# Substitutions in a nanobody designed against a regulator of nucleoside diphosphate kinase

Target sequence: MNTIQVTQNDYNTLMELLARNPGETNDEKTRQGALLSELLRADILPEAEIAPDVITLRRRARLVELESGDVLDYTLVLPQEADVSEGRISILAPLGTAMLGFRRGDVFEWTMPGGTMKLKVENVLRG

Starting nanobody sequence: QVQLQESGGGLVQPGGSLRLSCAASGTTFLSFFMGWYRQAPGKERELVASITMSGRANYAESVEGRFTISRDNVKNTLYLQMNSLKPEDTAMYYCRDLTIDSWGQGTQVTVSS

The predicted pose of the binder on its target:
């Protein structure tokens, strides 16, 4: 449903990252397998042709959880750059992989063992 | 960068109570979605309870009514109040940040007569 849009360099980086981080738990393996499948179908585009409203590496996404109105505001980054106190989450983190490829106005479900939430992409900004 | 550190585990008699705490070092807040897991010897880790930033909680059937998860977003601390403890609750208990998939080192809870 969601189509990942990335540059060739980011695609190469993500494929290498997944190869070196195979996941240790069942949840991790499942999430990373799903991400790999989405990447294999990704649109590889020059930076200027990537849609401005799509969630991809180095972009800031403002999400609203529809039931509570809670706001989640994170920038999607590589794992080594992650720092949740600065609002940067890893693309390999559960929310990071879940939101990748969605666009402003999209509603998606994020399912974790503790529950399922509906999140709306309210805005996407360059990092 | 975020380090989760559990405390409050120990040895307790059946029917007793313990309160576990989880603090996030190196940050001023817990993330949106937090949880407690446990792992008994020879078994897989299982979700015990989870909680969102707004306080919506979910519990494993085996602990519902006996355990209460809570969070203090000002102190950046996650809690698990465990009442009416049973020998079956003996396990290593882990704090998990479900948003970013970060784990603590665990705290041992032993319920023994």
């Amino acid at each position: 449903m969601n189509t990942i849009q990335v540059t060739q360099n980011d695609y190469n980086t993500l494929m290498e990252l997944l190869a070196r981080n195979p996941g240790e738990t069942n949840d991790e393996k499942t999430r990373q397998g799903a991400l790999l499948s989405e990447l294999l179908r990704a649109d590889i585009l020059p930076e200027a042709e990537i849609a401005p409203d799509v969630i991809t590496l180095r972009r800031r996404a403002r999400l609203v959880e529809l039931e509570s109105g809670d706001v989640l505001d994170y920038t999607l980054v590589l794992p080594q750059e992650a720092d949740v106190s600065e609002g940067r989450i890893s693309i390999l983190a559960p929310l990071g992989t879940a939101m990748l490829g969605f666009r402003r106005g999209d509603v998606f479900e994020w399912t974790m063992p503790g529950g399922t939430m509906k999140l709306k992409v309210e805005n996407v900004l360059r990092g | 960068q975020v380090q989760l550190q559990e405390s409050g585990g120990g040895l307790v008699q059946p029917g007793g109570s313990l309160r576990l705490s989880c603090a996030a070092s190196g940050t001023t807040f817990l993330s949106f979605f937090m949880g407690w897991y446990r792992q008994a010897p020879g078994k897989e880790r299982e979700l015990v309870a989870s909680i969102t930033m707004s306080g919506r909680a979910n519990y494993a059937e085996s602990v519902e009514g006996r355990f209460t998860i809570s969070r203090d977003n000002v102190k950046n601390t996650l809690y698990l109040q465990m009442n009416s403890l049973k020998p079956e609750d003996t396990a290593m208990y882990y704090c998990r940040d479900l948003t970013i998939d970060s784990w603590g080192q665990g705290t041992q809870v032993t319920v023994s007569s």

The target was a regulator of nucleoside diphosphate kinase from Verrucomicrobiota, possibly one domain of the full protein. Its site included a largely hydrophobic surface (L72, Y74, I89, L95, W110, M112 and M117), the acidic E65, E67 and D70, and a charged helix bearing D27, E28 and R31. The target's V84 and S85 and its P113–G115 segment also faced the nanobody. Both chains are numbered sequentially, without an antibody numbering scheme.

All structures and effects on binding are computed estimates, and none was measured. Each candidate was made from the running best and compared with it.

## 1. F33Y

The first candidate replaced F33 in the binder's CDR1, which lay against target W110, M112 and M117. Tyrosine was predicted to boost binding, and the candidate became the running best. Y33 kept the same partners, so the contacts did not explain the gain, although the hydroxyl may have suited the nearby target backbone.

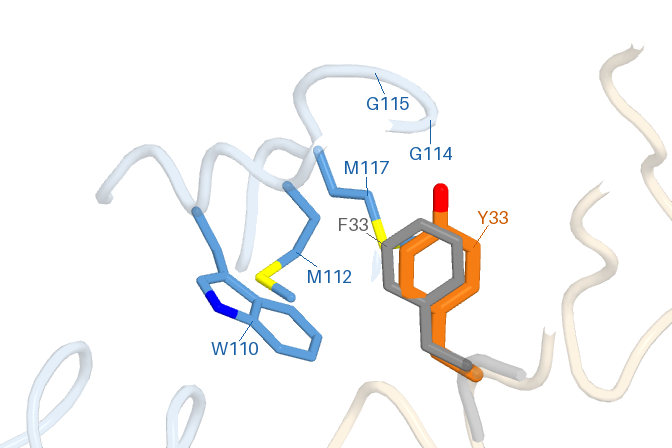
F33Y beside target W110, M112 and M117, with the old side chain in gray, the new one in orange and target residues in blue. Here and below, any dashes link polar atoms that lie close in one sampled model; the text counts only contacts that most of the models share.

## 2. L98Q

In CDR3, binder L98 rested on target M112. Its substitution by glutamine was predicted to boost binding and was carried forward. Q98 formed a hydrogen bond to the backbone of target P113, as did binder Y33, while binder R96 came near the like-charged target R31. An amide probably suited this spot because it could engage backbone polar groups, which leucine's side chain cannot.

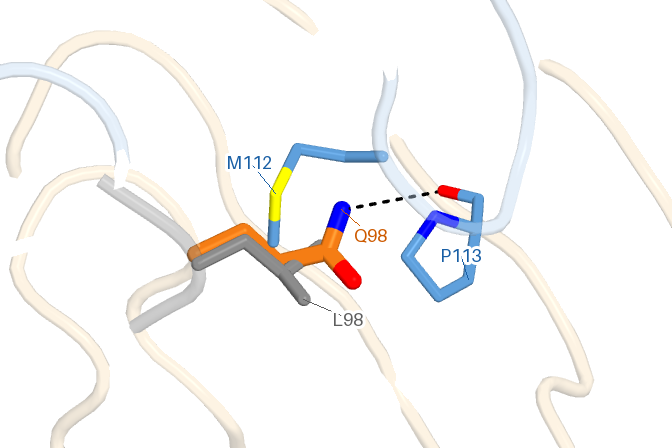
L98Q with target M112 and P113.

## 3. F32M

The ring of binder F32 in CDR1 contacted target E65, D70, L72, W110 and M117. With methionine here, predicted binding diminished sharply, and the candidate was set aside. M32 reached all of these except W110. The hydrogen bonds to target P113 and from binder S54 to target D70 also disappeared, despite some new contacts nearby. A flexible chain apparently filled this space less well than a flat ring.

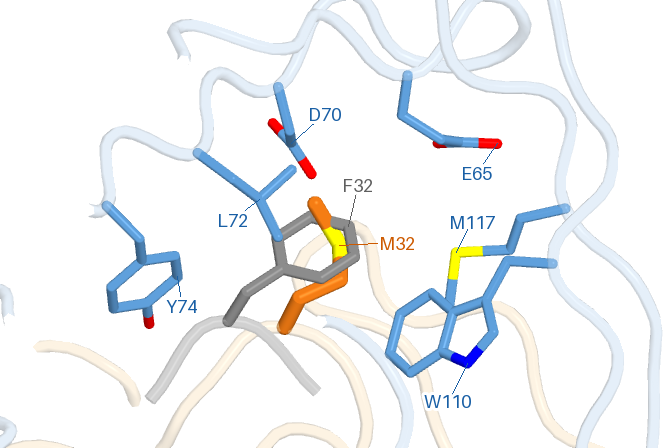
F32M among target E65, D70, L72, W110 and M117.

## 4. T27K

Binder T27 in CDR1 only grazed target S85. Lysine left predicted binding essentially unchanged, so the running best stood. K27 made a hydrogen bond to S85 through its own backbone, suggesting that the side chain mattered little at this edge.

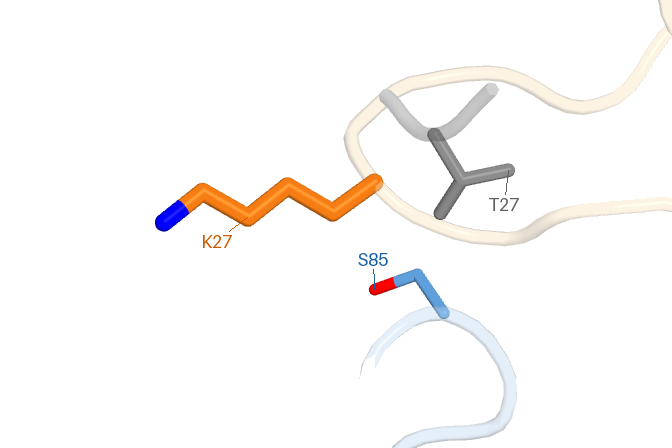
T27K next to target S85.

## 5. T99V

In CDR3, binder T99 formed a backbone-to-backbone hydrogen bond with target L95 and packed against L95 and W110. Valine was predicted to diminish binding and was not kept. V99 touched target Y74 and L95 but lost the backbone bond and W110. Binder F32 also left W110, and the hydrogen bonds to target P113 were lost. Because valine resembles threonine in shape, the hydroxyl may have helped position the loop.

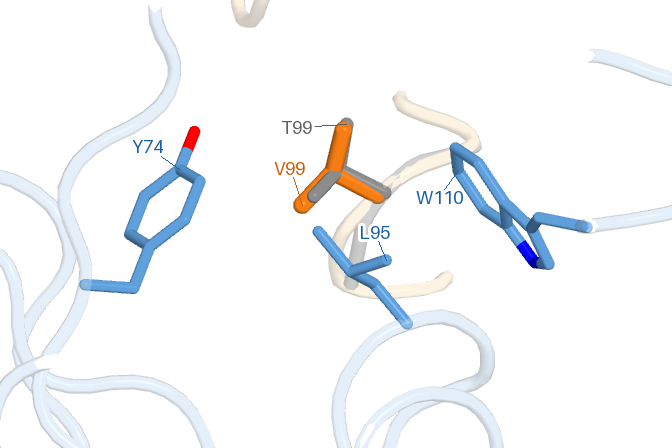
T99V with target Y74, L95 and W110.

## 6. D101G

Binder D101 in CDR3 formed a salt bridge with target R31 and lay against P94, but also sat near the like-charged E28. The glycine candidate was predicted to boost binding and became the running best. G101 merely brushed P94. Elsewhere, binder Q98 gained contact with target M112, and binder S54 lost its bond to target D70. Relief of repulsion from E28, or added backbone freedom, may have outweighed the lost salt bridge.

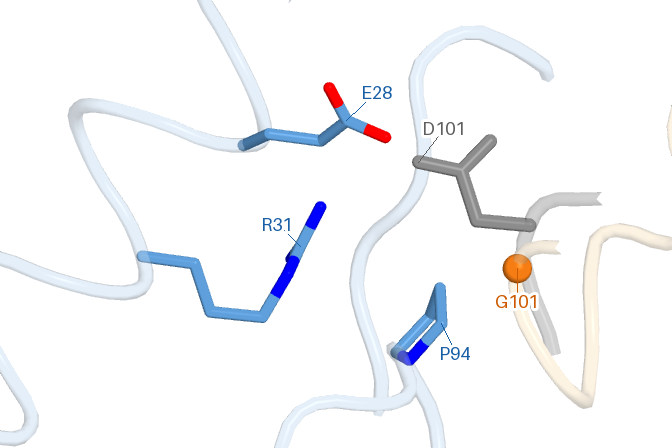
D101G near target E28, R31 and P94.

## 7. S50R

This candidate altered binder S50 in CDR2, which made only glancing contact with target G114. The prediction was for greatly diminished binding, and serine was retained. R50 packed against G114, which did not account for the loss. A long, charged side chain may have been hard to accommodate there without an acidic partner.

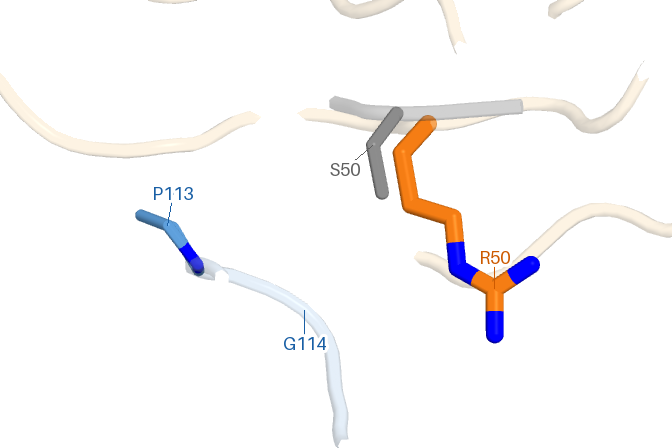
S50R beside target P113 and G114.

## 8. R96D

In the running best, binder R96 of CDR3 formed salt bridges with target D27 and E28. Reversing its charge was predicted to diminish binding severely, and the substitution was dropped. D96 found no stable partner, binder Y33 lost target W110, and binder I100 lost target V84. The likely cause was the exchange of attraction for repulsion near the acidic helix.

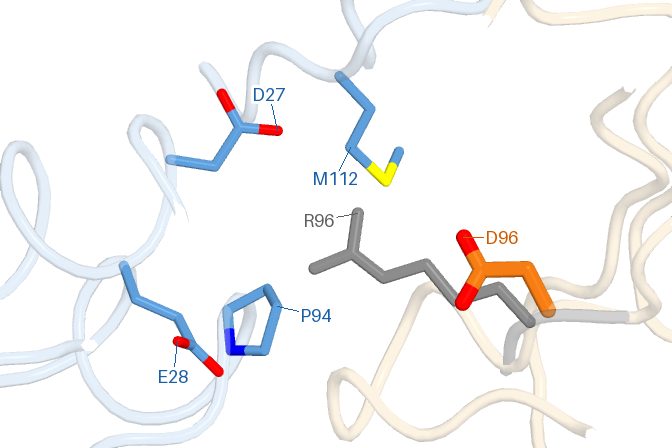
R96D with target D27, E28, P94 and M112.

## 9. Y33N

Asparagine was next tried in place of binder Y33, which covered target W110, M112 and M117. Predicted binding was much diminished, so tyrosine stayed. N33 scarcely reached these residues, and binder R56 no longer packed against target E67. A small polar side chain seemed unable to replace a ring on this hydrophobic patch.

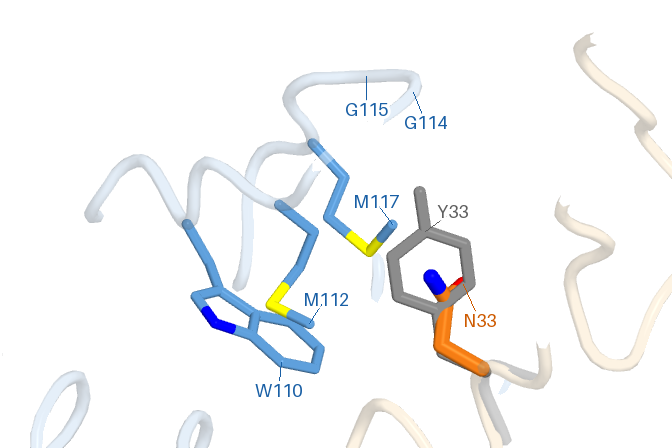
N33 and the tyrosine it replaced (Y33N) facing target W110, M112 and M117.

## 10. F29Y

By this stage, binder F29 in CDR1 only lightly touched target S85. Adding a hydroxyl was predicted to boost binding, and this candidate took over as the running best. Y29 settled against target Y74 and V84. The gain probably came from better seating of the ring, since no new hydrogen bond appeared.

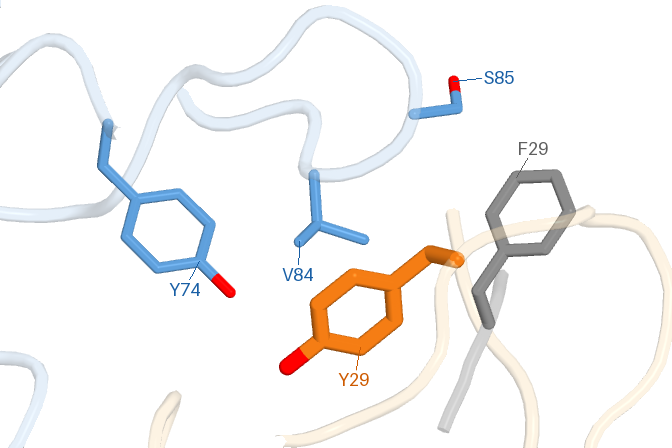
F29Y with target Y74, V84 and S85.

## 11. T99D

Binder T99, bonded to the backbone of target L95 and touching W110, was changed to aspartate. The candidate was set aside because predicted binding diminished steeply. D99 kept the backbone bond and added a hydrogen bond to target Y74, but lost W110, as valine had. The binder's R96 and W103 also lost their bonds to target D27 and E28, respectively. Placing a charge among hydrophobic residues probably cost more than the new bond returned.

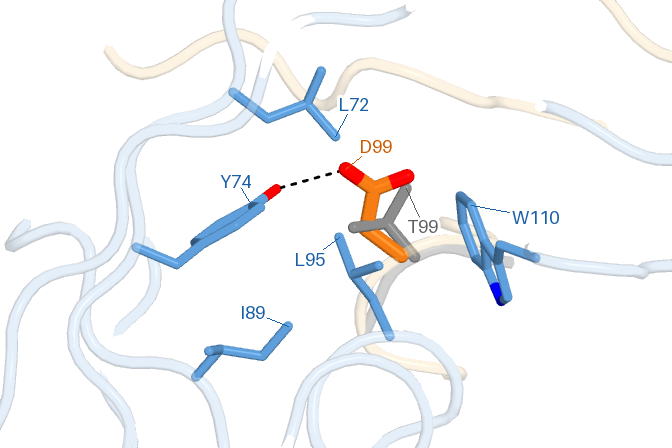
T99D among target L72, Y74, I89, L95 and W110.

## 12. N58T

In CDR2, binder N58 made a hydrogen bond to the backbone of target G114. Threonine had no appreciable effect on predicted binding and was not adopted. T58 bonded to the same backbone and so appeared to serve equally well.

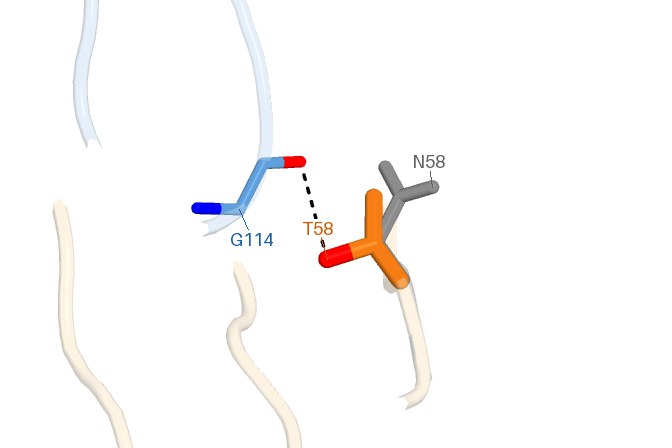
N58T beside target G114.

## 13. Y33T

Threonine was substituted for binder Y33, whose ring spanned target W110, M112 and M117. This was predicted to diminish binding greatly, leaving the running best in place. T33 retained W110 but reached neither methionine. Together with Y33N, the result suggested that the patch needed a large, probably aromatic, side chain.

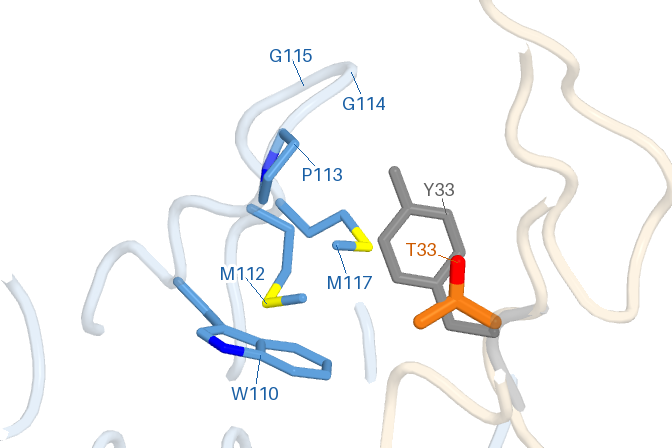
Y33T with target W110, M112 and M117.

## 14. F32Y

This substitution added a hydroxyl to binder F32, which lay among target E65, D70, L72, W110 and M117. Binding was predicted to diminish, and phenylalanine was kept. Y32 gained a hydrogen bond to D70 but lost E65 and W110. Both substitutions tried here gave up W110, suggesting that this packing was worth more than an added polar contact.

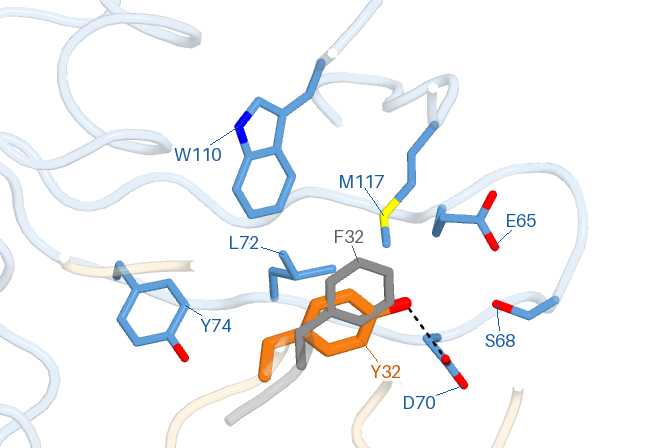
F32Y among target E65, D70, L72, W110 and M117.

## 15. N58Q

Binder N58, hydrogen-bonded to target G114, was lengthened to glutamine. Predicted binding stayed about level, and the running best was unchanged. Q58 only skimmed G114 and lacked the hydrogen bond, implying that this bond contributed little.

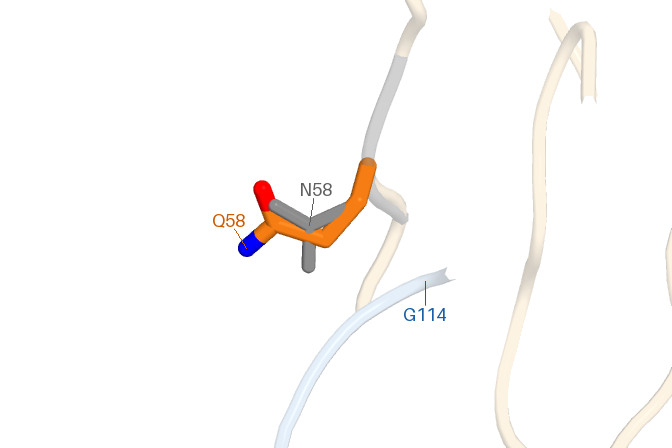
N58Q next to target G114.

## 16. Y29W

Binder Y29, resting on target Y74 and V84, was enlarged to tryptophan. The larger ring was predicted to diminish binding and was not retained. W29 made no lasting target contact, perhaps because the indole could not adopt the tyrosine's position.

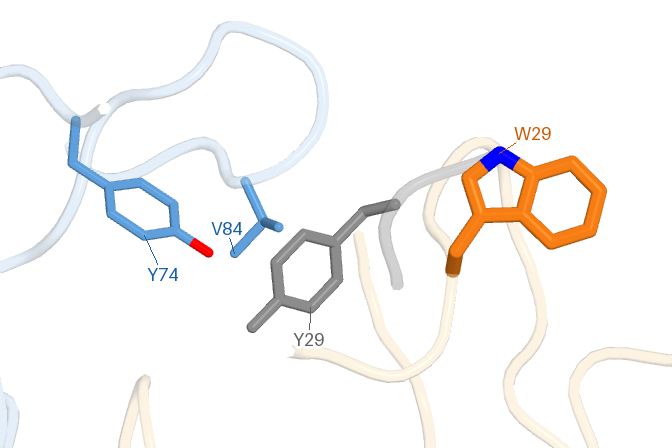
Y29W near target Y74 and V84.

## Final design

The best design overall was candidate 10, which carried F29Y, F33Y, L98Q and D101G. It was predicted to bind far better than the starting nanobody, and its interface was modelled with confidence.

Final nanobody sequence: QVQLQESGGGLVQPGGSLRLSCAASGTTYLSFYMGWYRQAPGKERELVASITMSGRANYAESVEGRFTISRDNVKNTLYLQMNSLKPEDTAMYYCRDQTIGSWGQGTQVTVSS

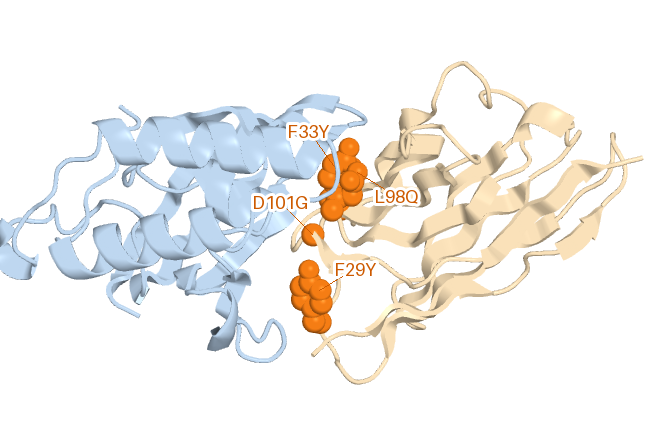
The final complex, with the target in pale blue, the binder in pale orange and side chains that differ from the start as orange spheres.

## What the predictions favored

The predictions favored a binder that covered target W110 and its hydrophobic neighbors, using phenylalanine at position 32, tyrosine at 33 and threonine at 99. Every substitution away from these residues weakened contact with that surface and diminished predicted binding, even when it added a hydrogen bond. Tyrosine was preferred at binder position 29, against target Y74 and V84, and glutamine at 98, beside target M112 and P113.

Facing the helix with target D27 and E28, the predictions favored arginine at binder position 96 and glycine at 101 over aspartate at either. Binder R56 paired with target E65 and E67, and binder I100 packed against target V84 and I89, but neither was varied. Binder positions 27 and 58 tolerated the substitutions tried. The changes to avoid were small side chains at 33, methionine or tyrosine at 32, valine or aspartate at 99, charge reversal at 96, arginine at 50 and tryptophan at 29.